Biochemist: The site on this peptidase C1A papain C-terminal domain-containing protein mixes greasy side chains with many lysines and arginines. How does a binder cover the first without stranding the charges?

The target is: MTLEEGFKYRLGTLPPSPLLLSMNEVTASLAETTDLPEFFIASYKWPGWTHGPLDQKNCAASWAFSTASVAADRIAIQSQGRYTANLSPQNLISCCAKKRHGCNSGSVDRAWWYLRKRGLVSHACYPLFKDQNATNNGCAMASRSDGRGKRHATTPCPNSIEKSNRIYQCSPPYRVSSNETEIMREIMQNGPVQAIMQVHEDFFNYKTGIYRHITSTNEDSEKYRKFRTHAVKLTGWGTLRGAHGQKEKFWVCNTLQLNSYCEVSILESSVPLLPVLYYSVIS

The starting 92-residue minibinder is: GDAFDRLAAELLELVPFFENAEERREFLERIVPRNPELSRREGERLIRIVDRFFEIFLAPDSEERRLLRRFERSGVASRRVIREMREFLDEF

Predicted complex (target, then binder):
Amino acid sequence: MTLEEGFKYRLGTLPPSPLLLSMNEVTASLAETTDLPEFFIASYKWPGWTHGPLDQKNCAASWAFSTASVAADRIAIQSQGRYTANLSPQNLISCCAKKRHGCNSGSVDRAWWYLRKRGLVSHACYPLFKDQNATNNGCAMASRSDGRGKRHATTPCPNSIEKSNRIYQCSPPYRVSSNETEIMREIMQNGPVQAIMQVHEDFFNYKTGIYRHITSTNEDSEKYRKFRTHAVKLTGWGTLRGAHGQKEKFWVCNTLQLNSYCEVSILESSVPLLPVLYYSVIS
Amino acid sequence: GDAFDRLAAELLELVPFFENAEERREFLERIVPRNPELSRREGERLIRIVDRFFEIFLAPDSEERRLLRRFERSGVASRRVIREMREFLDEF
């Protein structure tokens, strides 16, 4: 894949609205002022209830993939493993926000709106289409529109082998403070979170280690933001120690770009993390 | 004015994030006064618009158009804001 194709096909989240950033923040209880560990991974605390990255080589829709993945993990954790289905990013890509549907940039707040009002089916029911351009499709799932608590879509799954068209819906999403300690407490207590980060072209070339952006062009490049904001799932954090004992803290994130986990410096000033957090309602 | 209508449209995007009317009003009472372009009366009118859209948002899909037309006839919201509400509902 060329560098130009990478920028076109692998990112895709619109900047959050200023009003979303102003929503009431949920903060950890004061009773939870204990020291945080230097390392935490959600899959260690909830084995089998978190979902690994999906490989989405040609679909620049991080708004949809991160939302579906966070919702799936939160449902599994809140249901104590009763509902561990992975949720369908294709359901969001095809059905949420007509102007921006398909493998293009989209809004995380529209995705959570869709999850609350319409819900998603499983990834098995509505898998990612191989060629988004050839299908050129409107939405293949119809959910019932008669309020909350819908159990099943009104149409069969696009994947005819999958028999379950159960709909999963979420409670209202909420915002966590940008404070690193509050984000850590939320992850450790309730599971993975969604974060929106600003990324630069060097992120596309990241392969290993802690991602850090060199700051020479970051503020000027924000004027071209349609594919420069990236939504990710944060699954934990860690601390890297240098040869002389210096420490660097980092977020562990799940990114579709690499079909792998990535590490982003917590202290890196060029990576603003504005998490929009969620829990789910089982329908 | 145009500033009022733009803020109303932005606030419509946030409706799904409120669990109940108390939570919604607490948020709006915090952020609406921070907008220097709005008078107190305009702020109260904006809150009424968001409350009505929240009610429409939670209604069954079969009722959404009827409730929106009823709200349109009330004259509380401009034609521009009503068009934004309609476009929002039709998008999904």
């Amino acid at each position: 894949m060329t560098l130009e194709e990478g920028f076109k096909y692998r990112l895709g989240t619109l900047p959050p609205s200023p009003l979303l950033l102003s929503m009431n923040e949920v903060t950890a209880s004061l009773a939870e002022t204990t020291d945080l560990p230097e390392f935490f991974i959600a899959s260690y605390k909830w084995p089998g209830w978190t979902h690994g990255p999906l490989d989405q080589k040609n679909c620049a829709a991080s708004w949809a993939f991160s939302t579906a993945s966070v919702a799936a993990d939160r449902i599994a954790i809140q249901s104590q493993g009763r509902y561990t289905a992975n949720l369908s990013p294709q359901n969001l890509i095809s059905c949420c926000a007509k102007k921006r549907h398909g493998c293009n940039s989209g809004s995380v707040d529209r995705a959570w709106w869709y999850l609350r009002k319409r819900g998603l089916v499983s990834h098995a029911c509505y898998p990612l289409f191989k060629d988004q351009n050839a299908t050129n499709n409107g939405c293949a799932m119809a959910s019932r529109s008669d309020g909350r608590g819908k159990r099943h879509a009104t149409t069969p799954c696009p994947n005819s082998i999958e028999k379950s068209n159960r709909i999963y819906q979420c409670s209202p999403p909420y915002r966590v403070s940008s404070n690193e300690t509050e984000i850590m407490r939320e992850i450790m207590q309730n599971g993975p979170v969604q974060a929106i980060m600003q990324v630069h072209e060097d992120f596309f070339n990241y392969k290993t280690g802690i991602y850090r952006h060199i700051t020479s062009t970051n503020e000027d490049s924000e004027k071209y933001r349609k594919f420069r904001t990236h939504a990710v799932k944060l699954t934990g954090w860690g601390t890297l120690r240098g040869a002389h004992g210096q420490k660097e803290k980092f977020w562990v994130c799940n990114t579709l770009q690499l079909n792998s986990y990535c590490e982003v410096s917590i202290l890196e000033s060029s990576v603003p993390l504005l998490p929009v957090l969620y829990y789910s309602v089982i329908s | 004015g145009d500033a009022f209508d733009r803020l109303a449209a932005e606030l419509l995007e946030l409706v799904p994030f409120f669990e109940n009317a108390e939570e919604r009003r607490e948020f709006l009472e915090r952020i609406v006064p921070r907008n220097p372009e709005l008078s107190r009366r305009e702020g109260e009118r904006l809150i009424r618009i968001v409350d009505r859209f929240f009610e429409i948002f939670l209604a069954p899909d079969s009722e959404e158009r009827r409730l929106l037309r009823r709200f349109e006839r009330s004259g509380v919201a401009s034609r521009r804001v009503i068009r934004e509400m309609r476009e929002f509902l039709d998008e999904f």

Structural biologist: It has to balance nonpolar packing against polar pairing. All structures and binding effects here are computed from modelled interfaces, not measured.

Biochemist: Take L11I with P16Y. In the binder's first helix, L11 rests on target L19, while P16 lies against W113 and makes a backbone hydrogen bond to R116.

Structural biologist: The pair is a predicted loss, with no reliable pose. Tyrosine may crowd W113, but either mutation could be responsible.

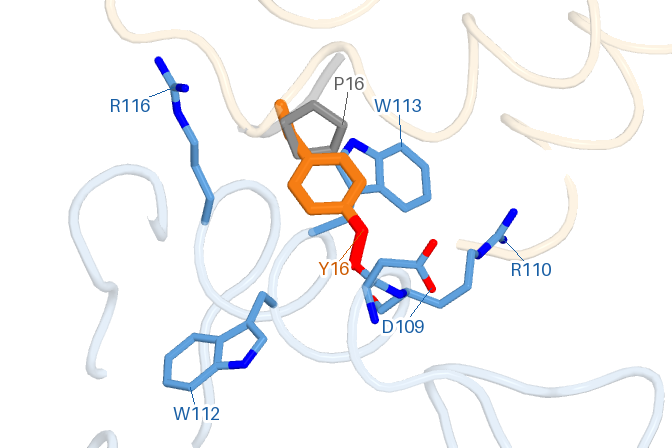
P16Y near target W113 and R116; close-ups show the old side chain gray, the new one orange and target residues blue. Each close-up shows one of several predicted models, with close polar atoms joined by dashes; the description keeps to bonds found in a majority of the models.

Biochemist: What about R30I with D61Y? Binder R30, in helix 2, hydrogen-bonds to target N24 and the S22 backbone; D61, in helix 4, forms salt bridges with K117 and R118.

Structural biologist: Predicted binding is weaker, and the binder's placement is uncertain. Both mutations remove charged, hydrogen-bonding groups, so either might matter.

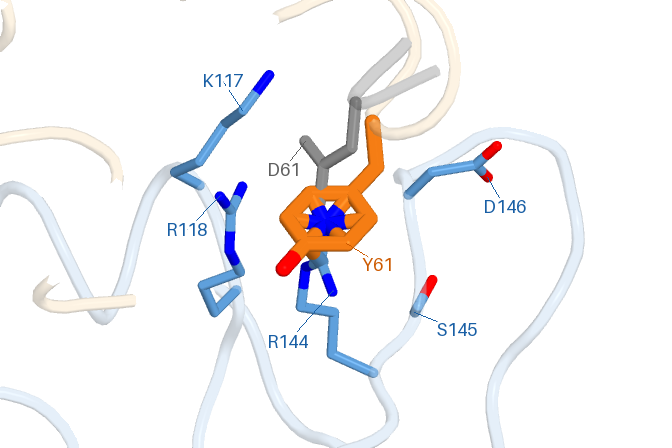
D61Y near target K117, R118 and R144.

Biochemist: E91K reverses a charge in the binder's tail, where the glutamate touches target K98 and pairs with R110.

Structural biologist: It is predicted to be deleterious. No dependable pose emerges, plausibly because lysine repels those basic neighbours.

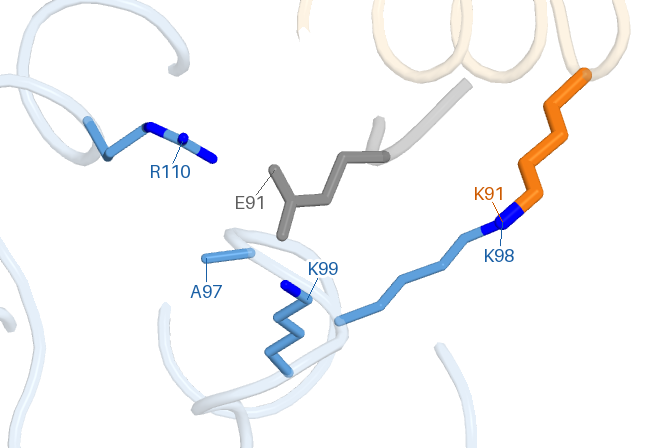
E91K, overlaid on the parent's pose, near target K98 and R110.

Biochemist: And L7K with E64A? Binder L7, in helix 1, contacts target L19, and E64, in helix 4, pairs with K117.

Structural biologist: That gives a predicted loss and no settled pose. Charging a nonpolar contact and deleting a salt bridge could each contribute.

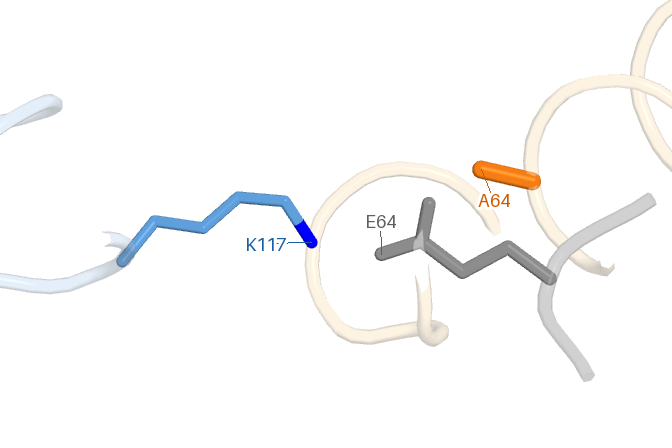
E64A beside target K117.

Biochemist: Now E13R with F88L. Binder E13, in helix 1, pairs with target R110 but sits near the like-charged D109. F88, in helix 5, lies against R110 and W113.

Structural biologist: The predicted gain is large, and this design becomes the parent. R13 forms a salt bridge with D109 and a hydrogen bond to S107. L88 keeps both neighbours and adds a backbone hydrogen bond to R110. Elsewhere, binder P16, E87 and L89 gain contacts with R116, K98 and R118 respectively, while F92 leaves W113. Turning repulsion into attraction probably helps, but neither mutation is tested alone.

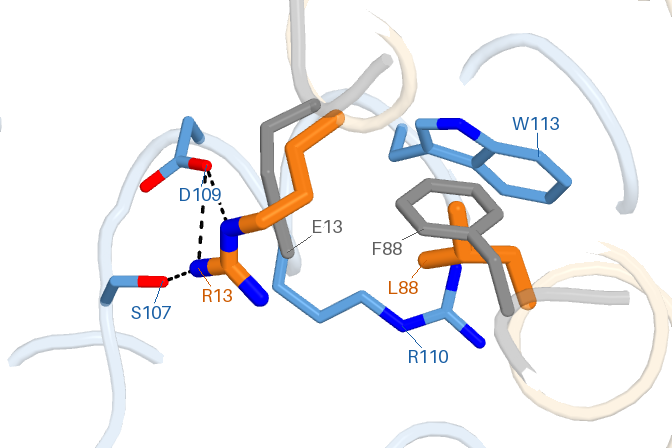
E13R and F88L with target S107, D109, R110 and W113.

Biochemist: How do A59P and E87D fare? The backbone of binder loop residue A59 hydrogen-bonds to target K117, and E87, in helix 5, pairs with K98.

Structural biologist: Predicted binding is much weaker. P59 keeps the backbone bond, but D87 only grazes K98 and R110. Binder R13 loses S107, while D61 gains contact with R144. Aspartate may be too short, though proline could also strain the loop.

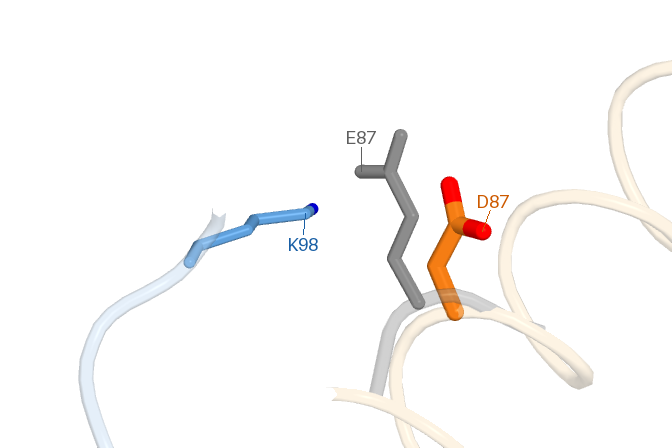
E87D beside target K98.

Biochemist: L14V shortens a helix 1 side chain that nestles against target L19, L20 and M23.

Structural biologist: It is predicted to be neutral, so the parent stays. Valine gives up M23, and binder E87 loses its packing against K98. The remaining contact with L19 and L20 apparently suffices.

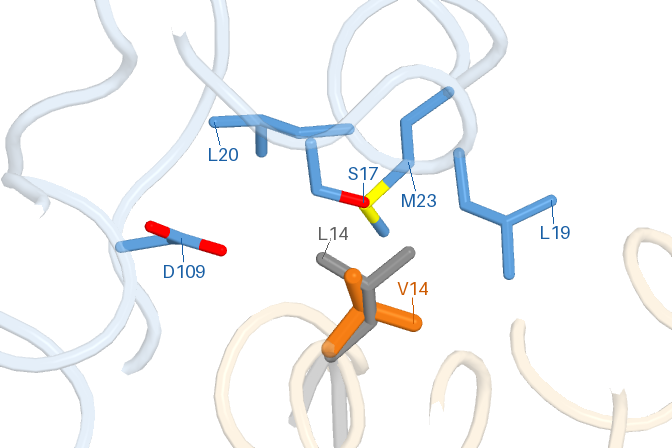
L14V near target L19, L20 and M23.

Biochemist: What of F57I? This helix 3 ring lies against target W113, R116 and K117, with a backbone hydrogen bond to K117.

Structural biologist: A large predicted loss follows, without a trustworthy pose. Isoleucine is still hydrophobic, so the ring's size or flatness probably matters.

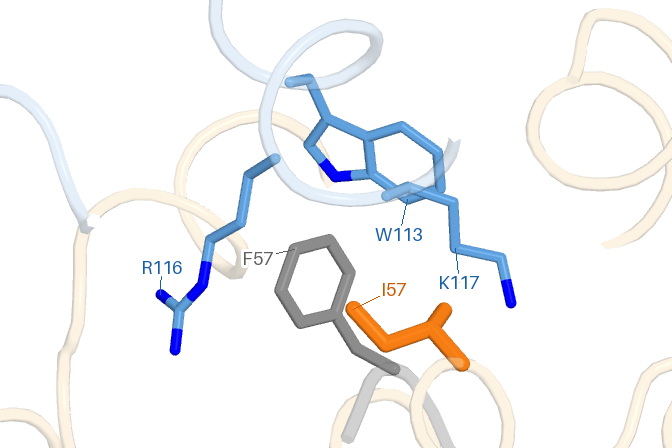
F57I with target W113, R116 and K117.

Biochemist: And F57Q, putting an amide against those same residues?

Structural biologist: That is predicted to be strongly deleterious, again with no clear placement. Both replacements suggest that an aromatic face suits the tryptophan and the long basic side chains.

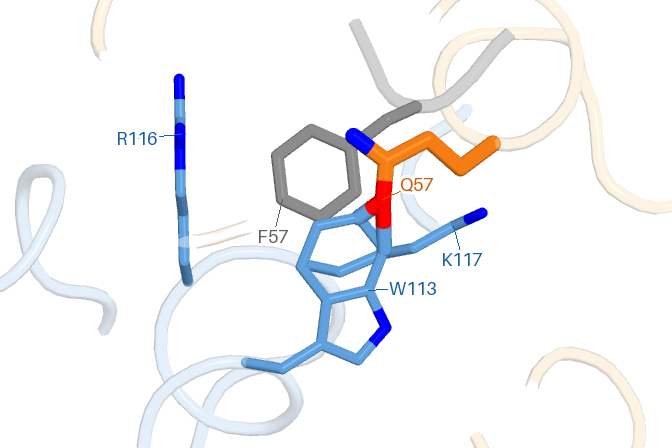
F57Q with target W113, R116 and K117.

Biochemist: Consider F17L with F92W. Binder F17, in helix 1, touches target L20, M23, D109 and P173; terminal F92 has no lasting contact in the parent.

Structural biologist: Predicted binding is far weaker and the pose is unresolved. Leucine may underfill the space around position 17, but I cannot exclude an effect of the tryptophan.

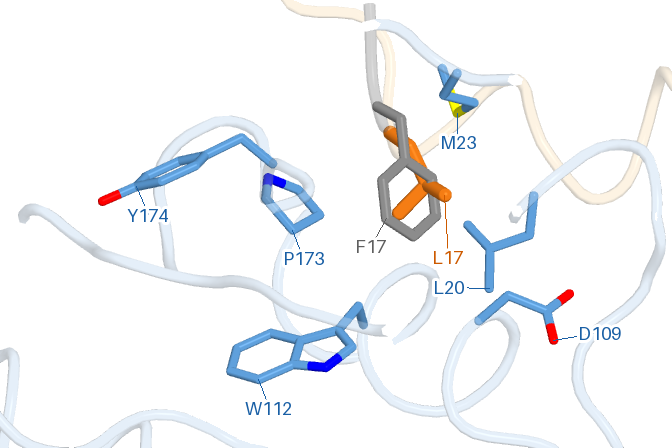
F17L, overlaid on the parent's pose, near target L20, M23, D109 and P173.

Biochemist: D61G removes the binder carboxylate that pairs with target K117 and R118.

Structural biologist: The result is a predicted loss. Glycine merely brushes R144 and S145, binder E64 loses a salt bridge with R144, and E87 loses its packing against K98. As with the design containing D61Y, this basic cluster seems to prefer an acid.

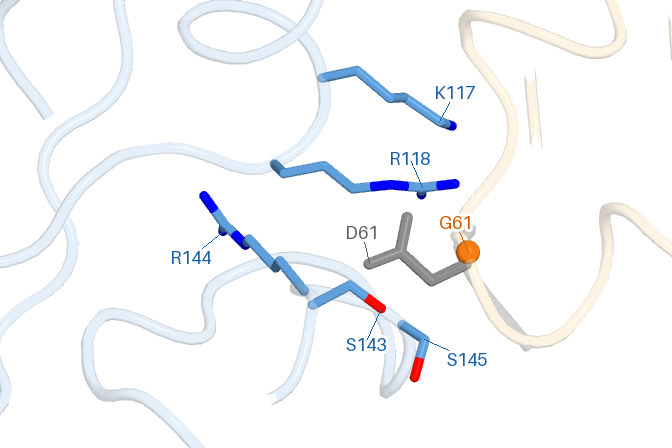
D61G near target K117, R118, R144 and S145.

Biochemist: What about P16I with F18T? Binder P16 touches target W113 and R116, loop residue F18 touches M23, and both backbones hydrogen-bond to R116.

Structural biologist: Together they bring a large predicted loss and no credible pose. Branched side chains might disturb those backbone bonds, or M23 may miss the ring; the effects cannot be separated.

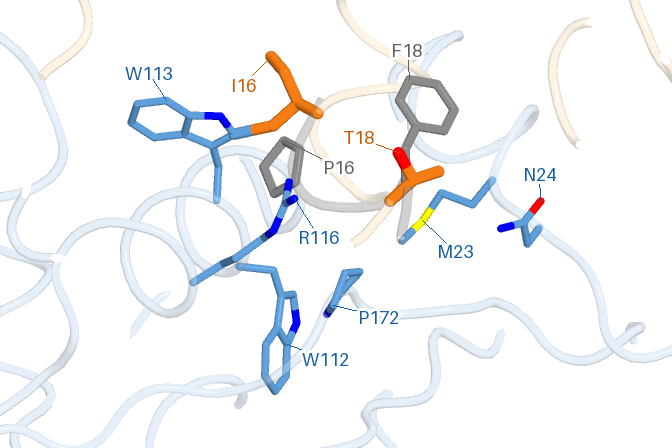
P16I and F18T near target M23, W113 and R116.

Biochemist: And P16A alone, at that same contact with W113 and R116?

Structural biologist: It is predicted to be beneficial, making this the new parent. Alanine keeps the W113 contact and the backbone bond, though packing against R116 goes, as does binder R13's bond to S107. The contacts don't explain the gain. Perhaps alanine suits the helix better than proline while needing less room than tyrosine or isoleucine.

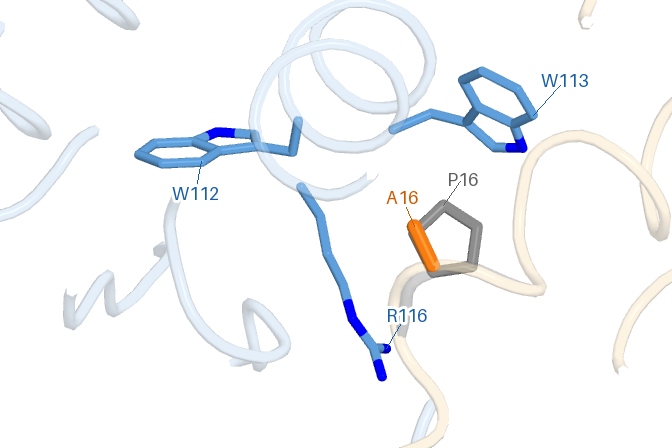
P16A beside target W113 and R116.

Biochemist: F17Q puts a polar side chain where the binder's ring meets target L20, M23, D109 and P173.

Structural biologist: Predicted binding is much weaker, with no convincing pose. This isolates position 17 and, alongside the design containing F17L, suggests that this mostly nonpolar patch needs a large hydrophobic side chain.

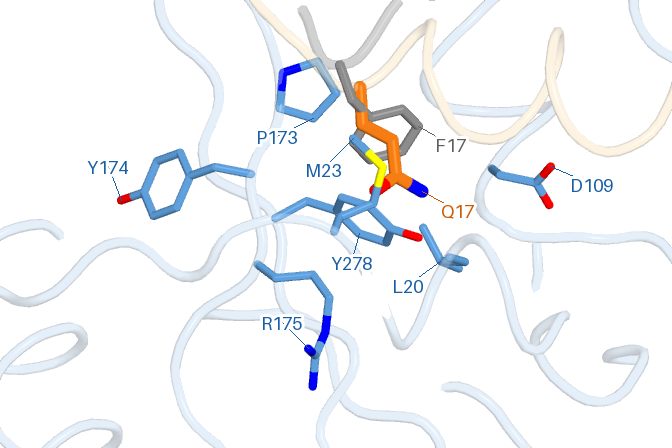
F17Q, overlaid on the parent's pose, near target L20, M23, D109 and P173.

Biochemist: How does L14V behave in this parent, where the leucine reaches target L19, L20, M23 and D109?

Structural biologist: Predicted binding is essentially unchanged, and leucine stays. This time valine retains only M23, so no particular contact here seems indispensable.

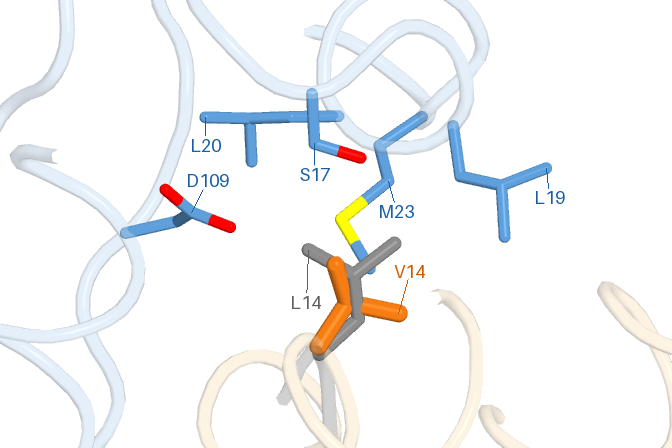
L14V near target L19, L20, M23 and D109.

Biochemist: D90Q neutralizes a binder tail residue that only skims target K98, R118 and R144.

Structural biologist: It is predicted to be strongly deleterious, and the pose becomes uncertain. Such faint contacts don't account for that, although longer-range attraction to those basic residues might.

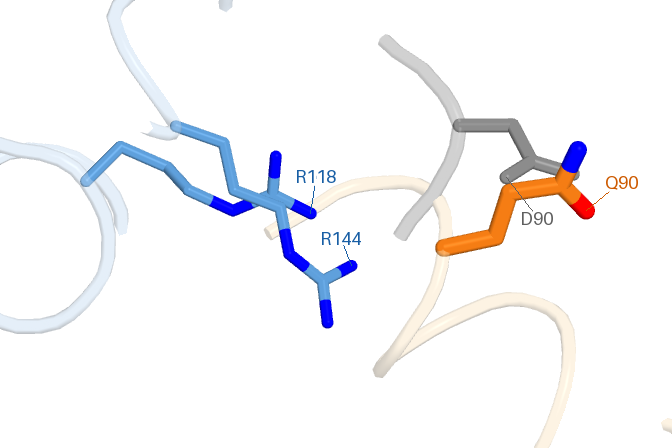
D90Q near target R118 and R144.

Biochemist: F53A removes a helix 3 ring that leans on target W113.

Structural biologist: The predicted effect is neutral, so it isn't carried forward. Alanine makes no persistent target contact; perhaps binder A16, F57 and L88 cover W113 well enough.

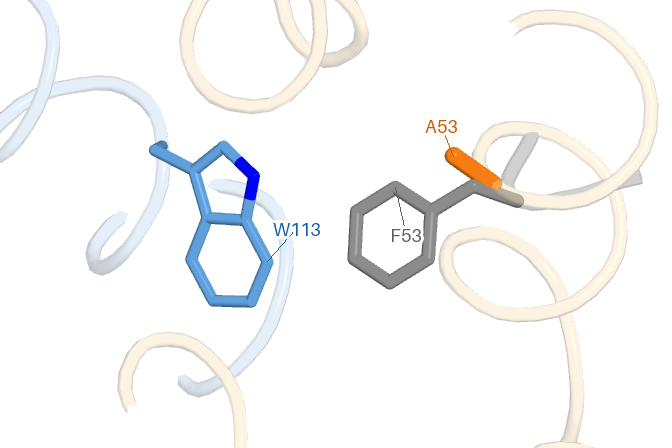
F53A beside target W113.

Biochemist: Which design is best overall?

Structural biologist: The one carrying E13R, P16A and F88L. Its modelled interface is confident, and its predicted binding is far stronger than the starting design's.

Its sequence is: GDAFDRLAAELLRLVAFFENAEERREFLERIVPRNPELSRREGERLIRIVDRFFEIFLAPDSEERRLLRRFERSGVASRRVIREMRELLDEF

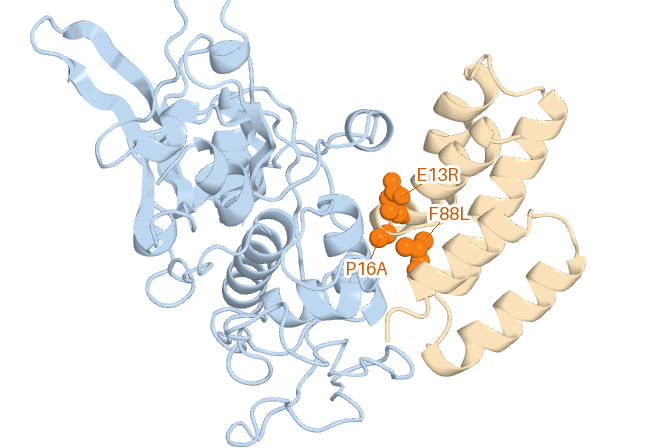
The final complex, with the target pale blue, the binder pale orange and side chains that differ from the start as orange spheres.

Biochemist: So what does this target want from a binder?

Structural biologist: The predictions favor phenylalanine at binder position 17, against target L20, M23 and P173, and at 57, against W113, R116 and K117. At 16 they favor a small alanine beside W113. Arginine at 13, facing D109, and leucine at 88, on R110 and W113, are favored as a pair. Acids are preferred at 61, 90 and 91, toward the target's lysines and arginines, and possibly at 64 and 87, where the evidence comes from double mutations. Position 14 tolerates valine and 53 tolerates alanine. The predictions argue against replacing the rings at 17 and 57, against neutralizing or reversing those acids and, more tentatively, against bulk at 16.